Design review of a minibinder against a bacterial methylated-DNA--[protein]-cysteine S-methyltransferase

Target sequence: MTDFSEEVYATVQRIPRGRIINYGGVAALVGNPRAARGVGYALSHLPSGTDVPWWRVVNRRGGISTSRFTGTAQTQRAILESEGVEFDDLGHASFERFGWDPYAA

Starting design: QSEEQERMFKVMRRILKRDFGDDEIAEKYFDEAYREFKKRAKGKTLSDNQAAVLFAEIVFEVIEKNR

The two are predicted to dock like this:
């Protein structure tokens, strides 16, 4: 397990229920703003049954990627909906409504 | 807890109703998924996150098995 992956997992763990952030946003928070694909890779290596809320990380349009790394798109969407996130007709959730702002105080 | 659980149940029942088109069939499969969830969770302490993922995965397994 790399230091980068551990930082990603710790950062993602901070995302509140019902809030979302994109892969680039996580990359920026861990101090490597160009590593959005590396965030995806780290999340794809999470074990089944993980407590890390990987479903709260979405693409920059607020949509769900078709990647198969830790679950299906159906599972990710269903869990986000159970947390109160809403998706439009294009399958995108609004960052204005549901985005996590880690700097808000 | 029960509020979050109720939302998950509502979402999953909606998905089952959409996929099978009948309330009785949807409830049958919901009950099957819930029984399987209880079986897999027996003797374990699951966080809310872990429980949500496990239950959702089981519901989709039941859907695929019966479509």
């Amino acid at each position: 397990m790399t230091d980068f992956s551990e930082e990603v997992y710790a950062t993602v763990q901070r995302i509140p229920r019902g809030r979302i952030i994109n892969y680039g946003g996580v990359a920026a928070l861990v101090g490597n703003p160009r590593a959005a694909r590396g965030v995806g890779y780290a999340l794809s290596h999470l074990p089944s049954g993980t407590d890390v809320p990987w479903w709260r990380v979405v693409n920059r349009r607020g949509g769900i990627s078709t990647s198969r790394f830790t679950g299906t798109a159906q599972t990710q969407r269903a869990i986000l909906e159970s947390e109160g996130v809403e998706f439009d007709d294009l399958g995108h959730a609004s960052f204005e409504r549901f985005g996590w702002d880690p700097y808000a105080a | 807890q029960s509020e979050e659980q109720e939302r998950m149940f509502k979402v999953m029942r909606r998905i089952l109703k959409r996929d099978f088109g009948d309330d009785e069939i949807a409830e049958k499969y919901f009950d099957e998924a819930y029984r399987e969830f209880k079986k897999r969770a027996k003797g374990k302490t699951l966080s809310d996150n872990q429980a949500a993922v496990l239950f959702a995965e089981i519901v989709f397994e039941v859907i695929e098995k019966n479509r």

Every structure and binding effect described here is a computational prediction, not a measurement.

Step 1. Per the model, A56G probably lowers affinity for the target sharply. In the starting design, our first incumbent, A56 lies in the binder's third helix and rests against the target's I79. With glycine, no reliable complex is predicted. Losing the methyl group plausibly costs both a hydrophobic contact and some helix stability.

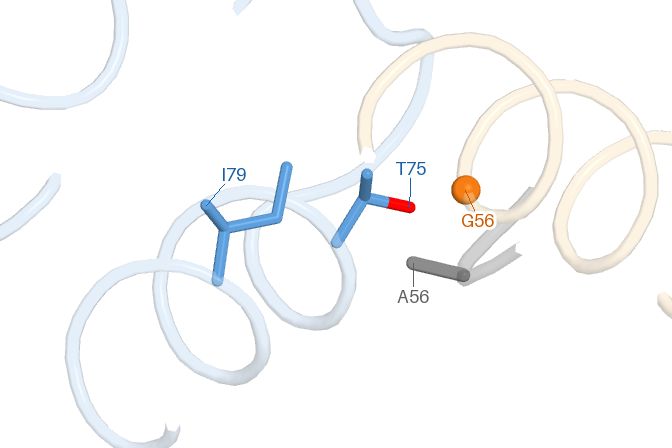
A56G near the target's T75 and I79, with the old side chain gray, the new one orange and target residues blue. These views use one predicted model apiece and draw its polar contacts as dashes; the text goes by what most predictions agree on, which may be fewer bonds.

Step 2. What F60I is predicted to do to binding is weaken it greatly. F60, one turn further along the same helix, lays its ring against Q74, T75 and A78 on a target helix. The variant cannot be placed with confidence. Isoleucine keeps the hydrophobic character, so the likely trouble is shape: a short, branched side chain is a poor substitute for a broad ring.

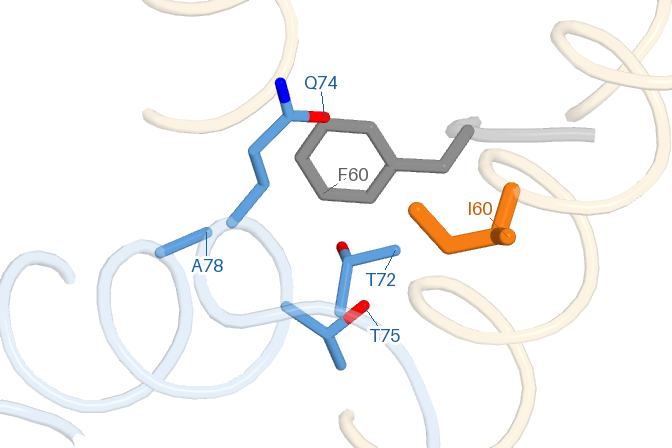
F60I beside the target's T72, Q74, T75 and A78.

Step 3. Relative to the incumbent, N49Y/F60R seems to strongly disfavor complex formation in the model. N49, early in the binder's third helix, touches the target's D51 and W55 and hydrogen-bonds to the D51 backbone and to R56. Tyrosine puts a bulky ring in this polar site, while arginine replaces the F60 ring with a flexible, charged chain. No dependable pose emerges, and either edit could be responsible.

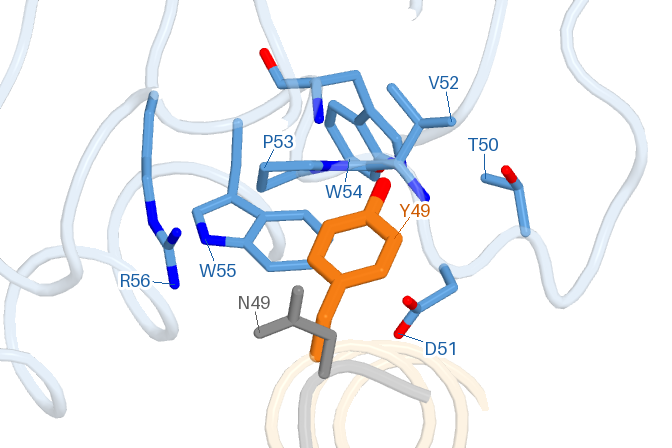
N49Y, laid onto the incumbent's pose, with the target's T50 through R56.

Step 4. Predicted binding after A52L: reduced. A52, in the binder's third helix, only grazes the target's I79, and leucine merely brushes S82 instead. Elsewhere, the binder's V11 loses its contact with S82, its N49 loses the hydrogen bond to R56, and its E4 comes near the target's similarly charged E83. The larger side chain appears to nudge the interface out of position without adding useful packing.

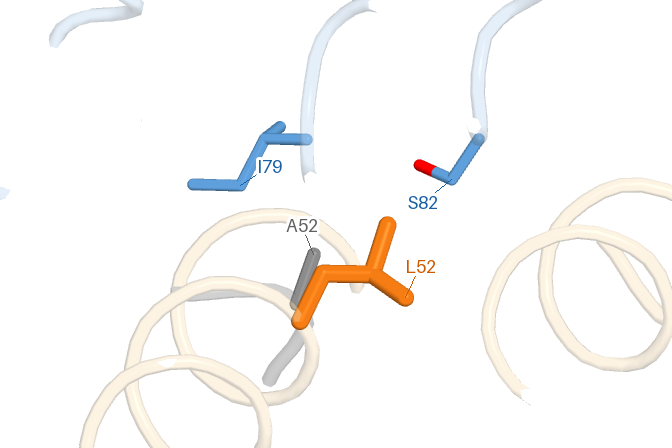
A52L next to the target's I79 and S82.

Step 5. When F60L is modeled, the complex is heavily destabilized. The ring's contacts with the target's Q74, T75 and A78 give way to a prediction too uncertain to read. Leucine suits a helix better than isoleucine and branches further from the backbone, yet it also falls far short, suggesting that this patch needs the reach or flat face of phenylalanine.

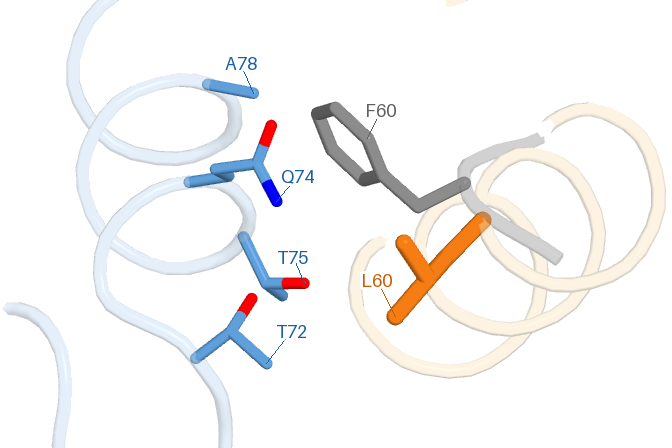
F60L, laid onto the incumbent's pose, with the target's T72, Q74, T75 and A78.

Step 6. Per the model, N49I probably cuts affinity severely. Isoleucine cannot make the side-chain hydrogen bonds that asparagine offers the target's D51 backbone and R56, and no trustworthy pose is found. The reason may be lost polarity, or a branched hydrocarbon fitting badly between the target's D51 and W55. This step cannot separate the two.

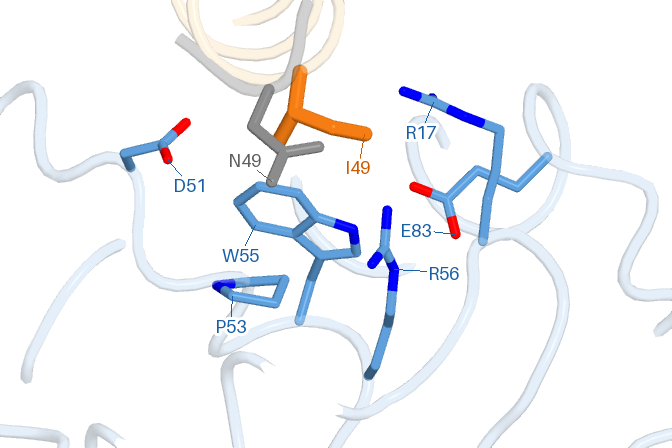
N49I, laid onto the incumbent's pose, with target residues including D51, P53, W55 and R56.

Step 7. The expected effect of E4D/F60A on binding is to weaken it drastically. E4, in the binder's first helix, lies against the target's loop residue R17 and forms a salt bridge with it. Aspartate keeps the charge on a shorter arm, while alanine removes the F60 ring altogether. The model settles on no clear complex. Earlier steps make F60A the likelier cause, but E4D is not tested alone.

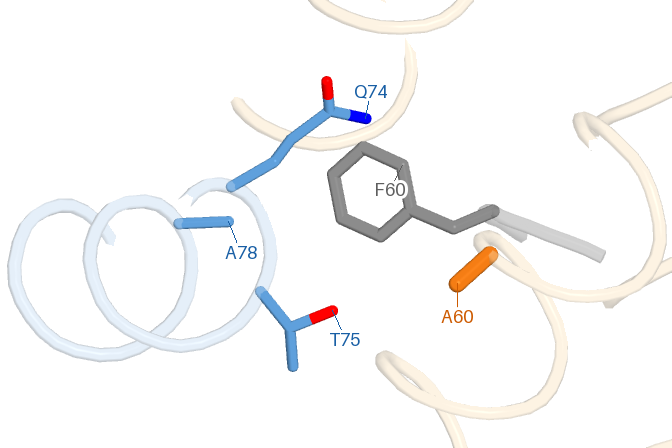
F60A opposite the target's Q74, T75 and A78.

Step 8. Against the incumbent, V11W seems to make the predicted complex far less favorable. V11, in the binder's first helix, sits against the target's A78, E81 and S82. Tryptophan keeps those contacts and adds a hydrogen bond to E81, and the binder's V53 now reaches the target's W54. However, the binder's E4 loses its salt bridge to R17 and its R7 comes away from S82. The bulky ring probably shifts the first helix, costing more than the new contacts return.

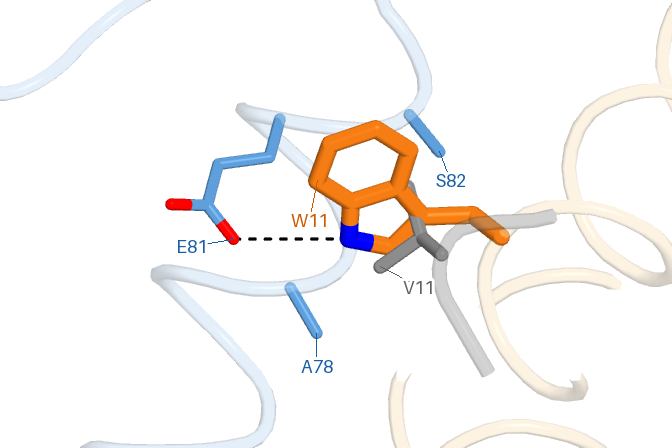
V11W against the target's A78, E81 and S82.

Step 9. Computed binding after F60M: reduced. Methionine still meets the target's Q74 and T75 but no longer touches A78. The loss is milder than with isoleucine or leucine, perhaps because a long, flexible side chain can cover part of the surface that the ring covers.

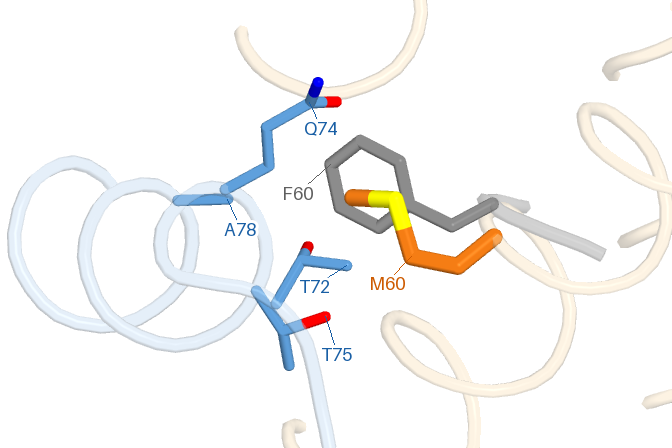
F60M beside the target's T72, Q74, T75 and A78.

Step 10. When E4P/D22S is modeled, the complex is stabilized, and this variant becomes the incumbent. P4 stays in contact with the target's R17 but gives up the salt bridge, which is evidently dispensable here. The binder's position 22 is in a loop and makes no consistent target contact as either aspartate or serine. Proline is often tolerated in a helix's first turn and may stiffen it, but the contacts do not explain the gain, and neither edit can be credited alone.

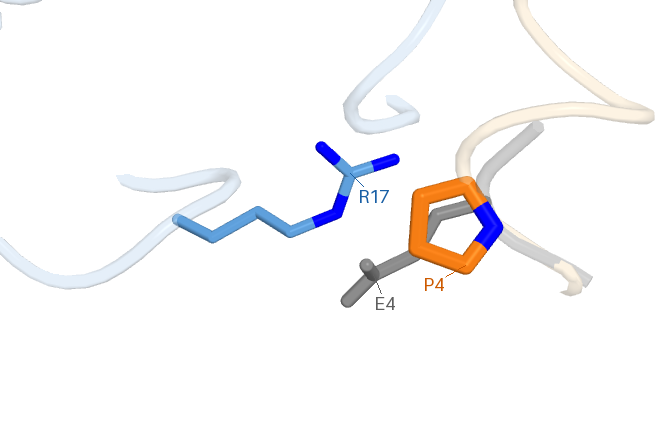
E4P next to the target's R17.

Step 11. Per the model, S47H/V53I probably lowers affinity by a wide margin. S47, in the loop before the binder's third helix, hydrogen-bonds to the target's D51, and V53, within that helix, nestles against the target's W55 and I79. The variant has no convincing pose. Both edits add bulk, so histidine may spoil the hydrogen bond, isoleucine may crowd a snug site, or both.

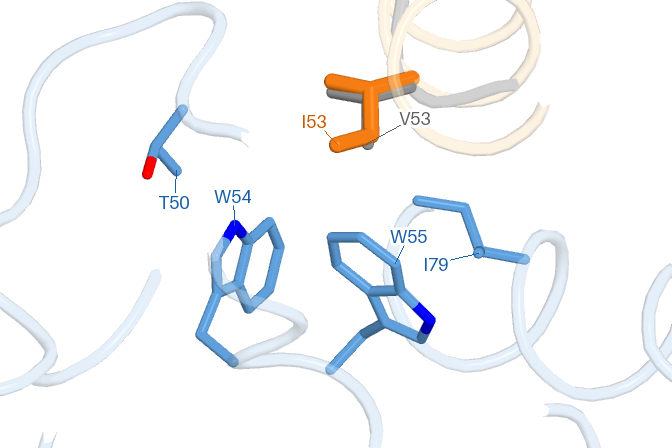
V53I among the target's T50, W54, W55 and I79.

Step 12. What F60T does to predicted binding is weaken it greatly. Threonine hydrogen-bonds to the target's T75, and the binder's M12 comes into contact with A78, but the ring's packing across Q74, T75 and A78 is gone. A small polar residue apparently cannot replace that coverage, even when it finds a partner.

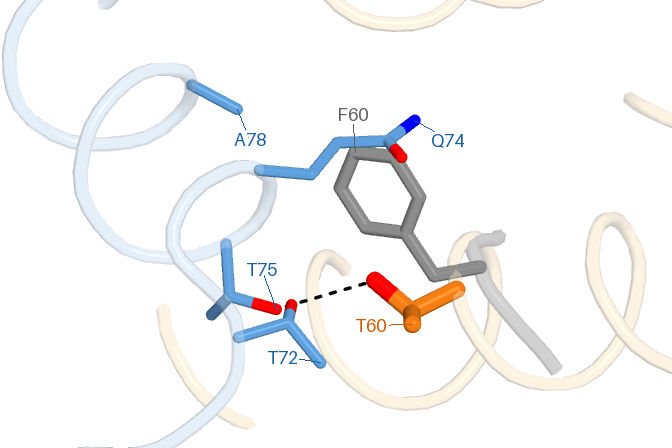
F60T near the target's T72, Q74, T75 and A78.

Step 13. Relative to the incumbent, R7I/A56G seems to strongly disfavor the modeled complex. R7, in the binder's first helix, leans on the target's S82 and hydrogen-bonds to its backbone, though it also lies near the positive R17. Isoleucine removes both the repulsion and the hydrogen-bond donor, and glycine again removes the methyl that meets the target's I79. No pose is credible. Since A56G alone behaves this way in step 1, little can be concluded about R7I.

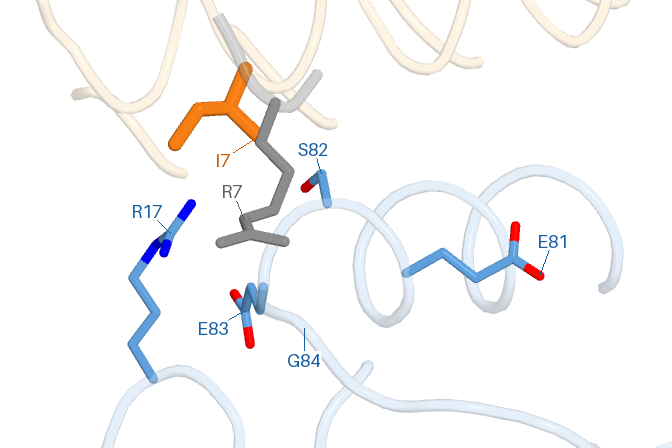
R7I with the target's R17 and E81 through G84.

Step 14. Predicted binding after M8I/A56N: greatly reduced. M8, in the binder's first helix, contacts the target's I79 and S82, and the binder's A56 shares I79. The model cannot confidently dock the variant. Asparagine brings a larger, polar group to a hydrophobic contact and, like glycine, favors a helix less than alanine does. That makes it a reasonable suspect, although the branched isoleucine may contribute.

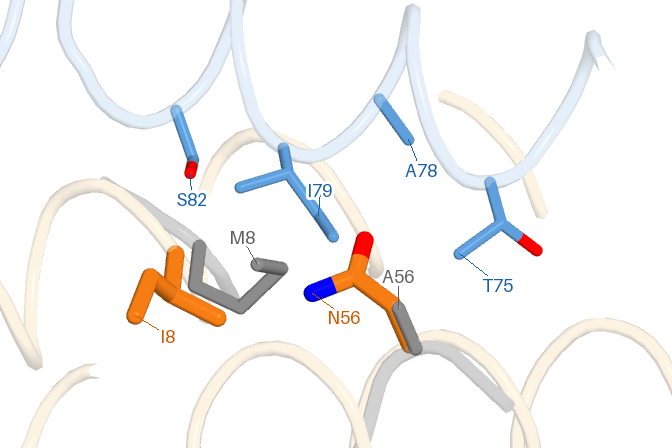
M8I and A56N facing the target's T75, A78, I79 and S82.

Step 15. When M8V is modeled, the complex is stabilized, and the edit joins E4P/D22S in the incumbent. Valine keeps the contact with the target's S82 but does not reach I79. The binder's V53 also leaves I79, and its N49 loses the hydrogen bonds to the D51 backbone and R56. A compact side chain may let the helices seat differently, but these losses do not account for the improvement. They do suggest that N49's hydrogen bonds are not essential.

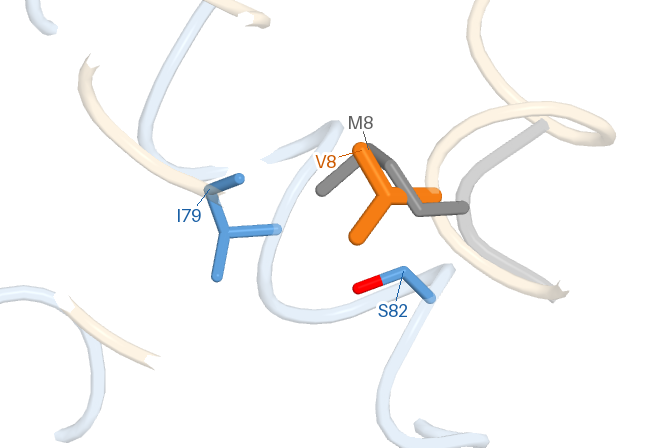
M8V beside the target's I79 and S82.

Step 16. Per the model, N49R probably lowers affinity steeply. In the incumbent, N49 simply rests on the target's W55. Arginine keeps that contact, touches P53, forms a salt bridge with D51, and hydrogen-bonds to Q13 and the D51 backbone. It also brings positive charge close to the target's R56, and the binder's P4 loses touch with R17. Repulsion may contribute, but since neutral isoleucine also fares badly, a need for a compact polar residue is the broader inference.

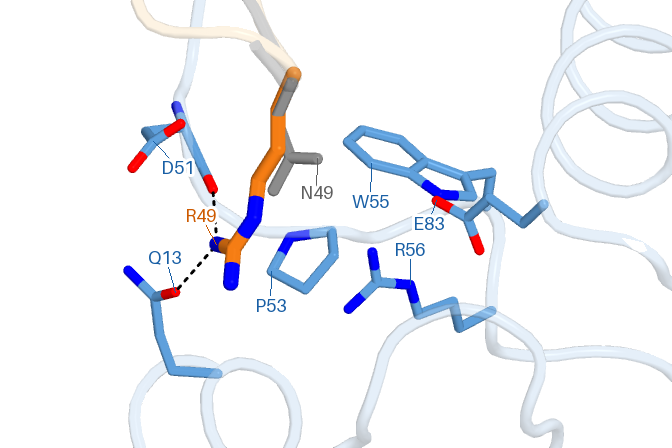
N49R among the target's Q13, D51, P53, W55, R56 and E83.

The best design overall is the starting sequence with E4P/M8V/D22S. It is predicted to bind far better than the start, and its interface is modeled with confidence.

Final design: QSEPQERVFKVMRRILKRDFGSDEIAEKYFDEAYREFKKRAKGKTLSDNQAAVLFAEIVFEVIEKNR

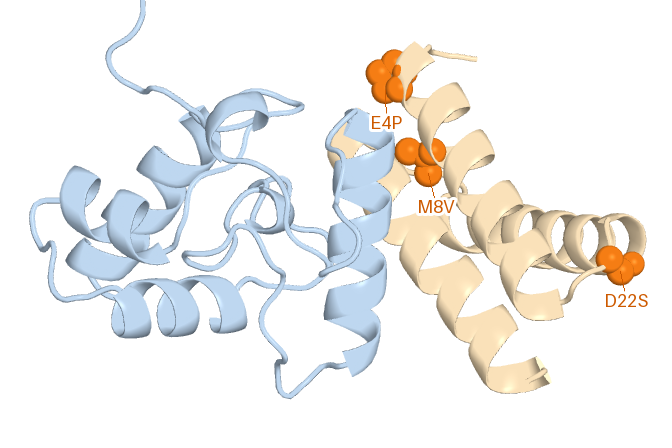
The whole final complex, with the target pale blue, the binder pale orange and the side chains that differ from the start as orange spheres.

The predictions favor a binder that covers the target's helix from Q74 to S82 while also reaching W55 and the G49 to D51 loop. The clearest preference is for phenylalanine at binder position 60, across the target's Q74, T75 and A78. Every replacement tried ranks lower, methionine least so, and other aromatics are untested. Nearby, the model prefers compact hydrophobic side chains on the binder: valine at 8 against S82, valine at 11 against A78, E81 and S82, and alanine at 52 and 56.

At the other end, the favored binder keeps the small, polar N49 on the target's W55, alongside V53. Its S47 hydrogen-bonds to D51 and its Q50 to the G49 backbone, while its P4 meets R17 without a salt bridge and its R7 rests on S82. Evidence for positions 4, 7, 22, 47 and 53 comes only from paired edits, and Q50 is never varied.

The predictions argue against added bulk at binder positions 11, 49 and 52, glycine at 56, and trading the ring at 60 for an aliphatic or polar side chain. A new hydrogen bond or salt bridge is no guarantee of progress: V11W, F60T and N49R each gain polar contacts, and each is predicted to bind far worse.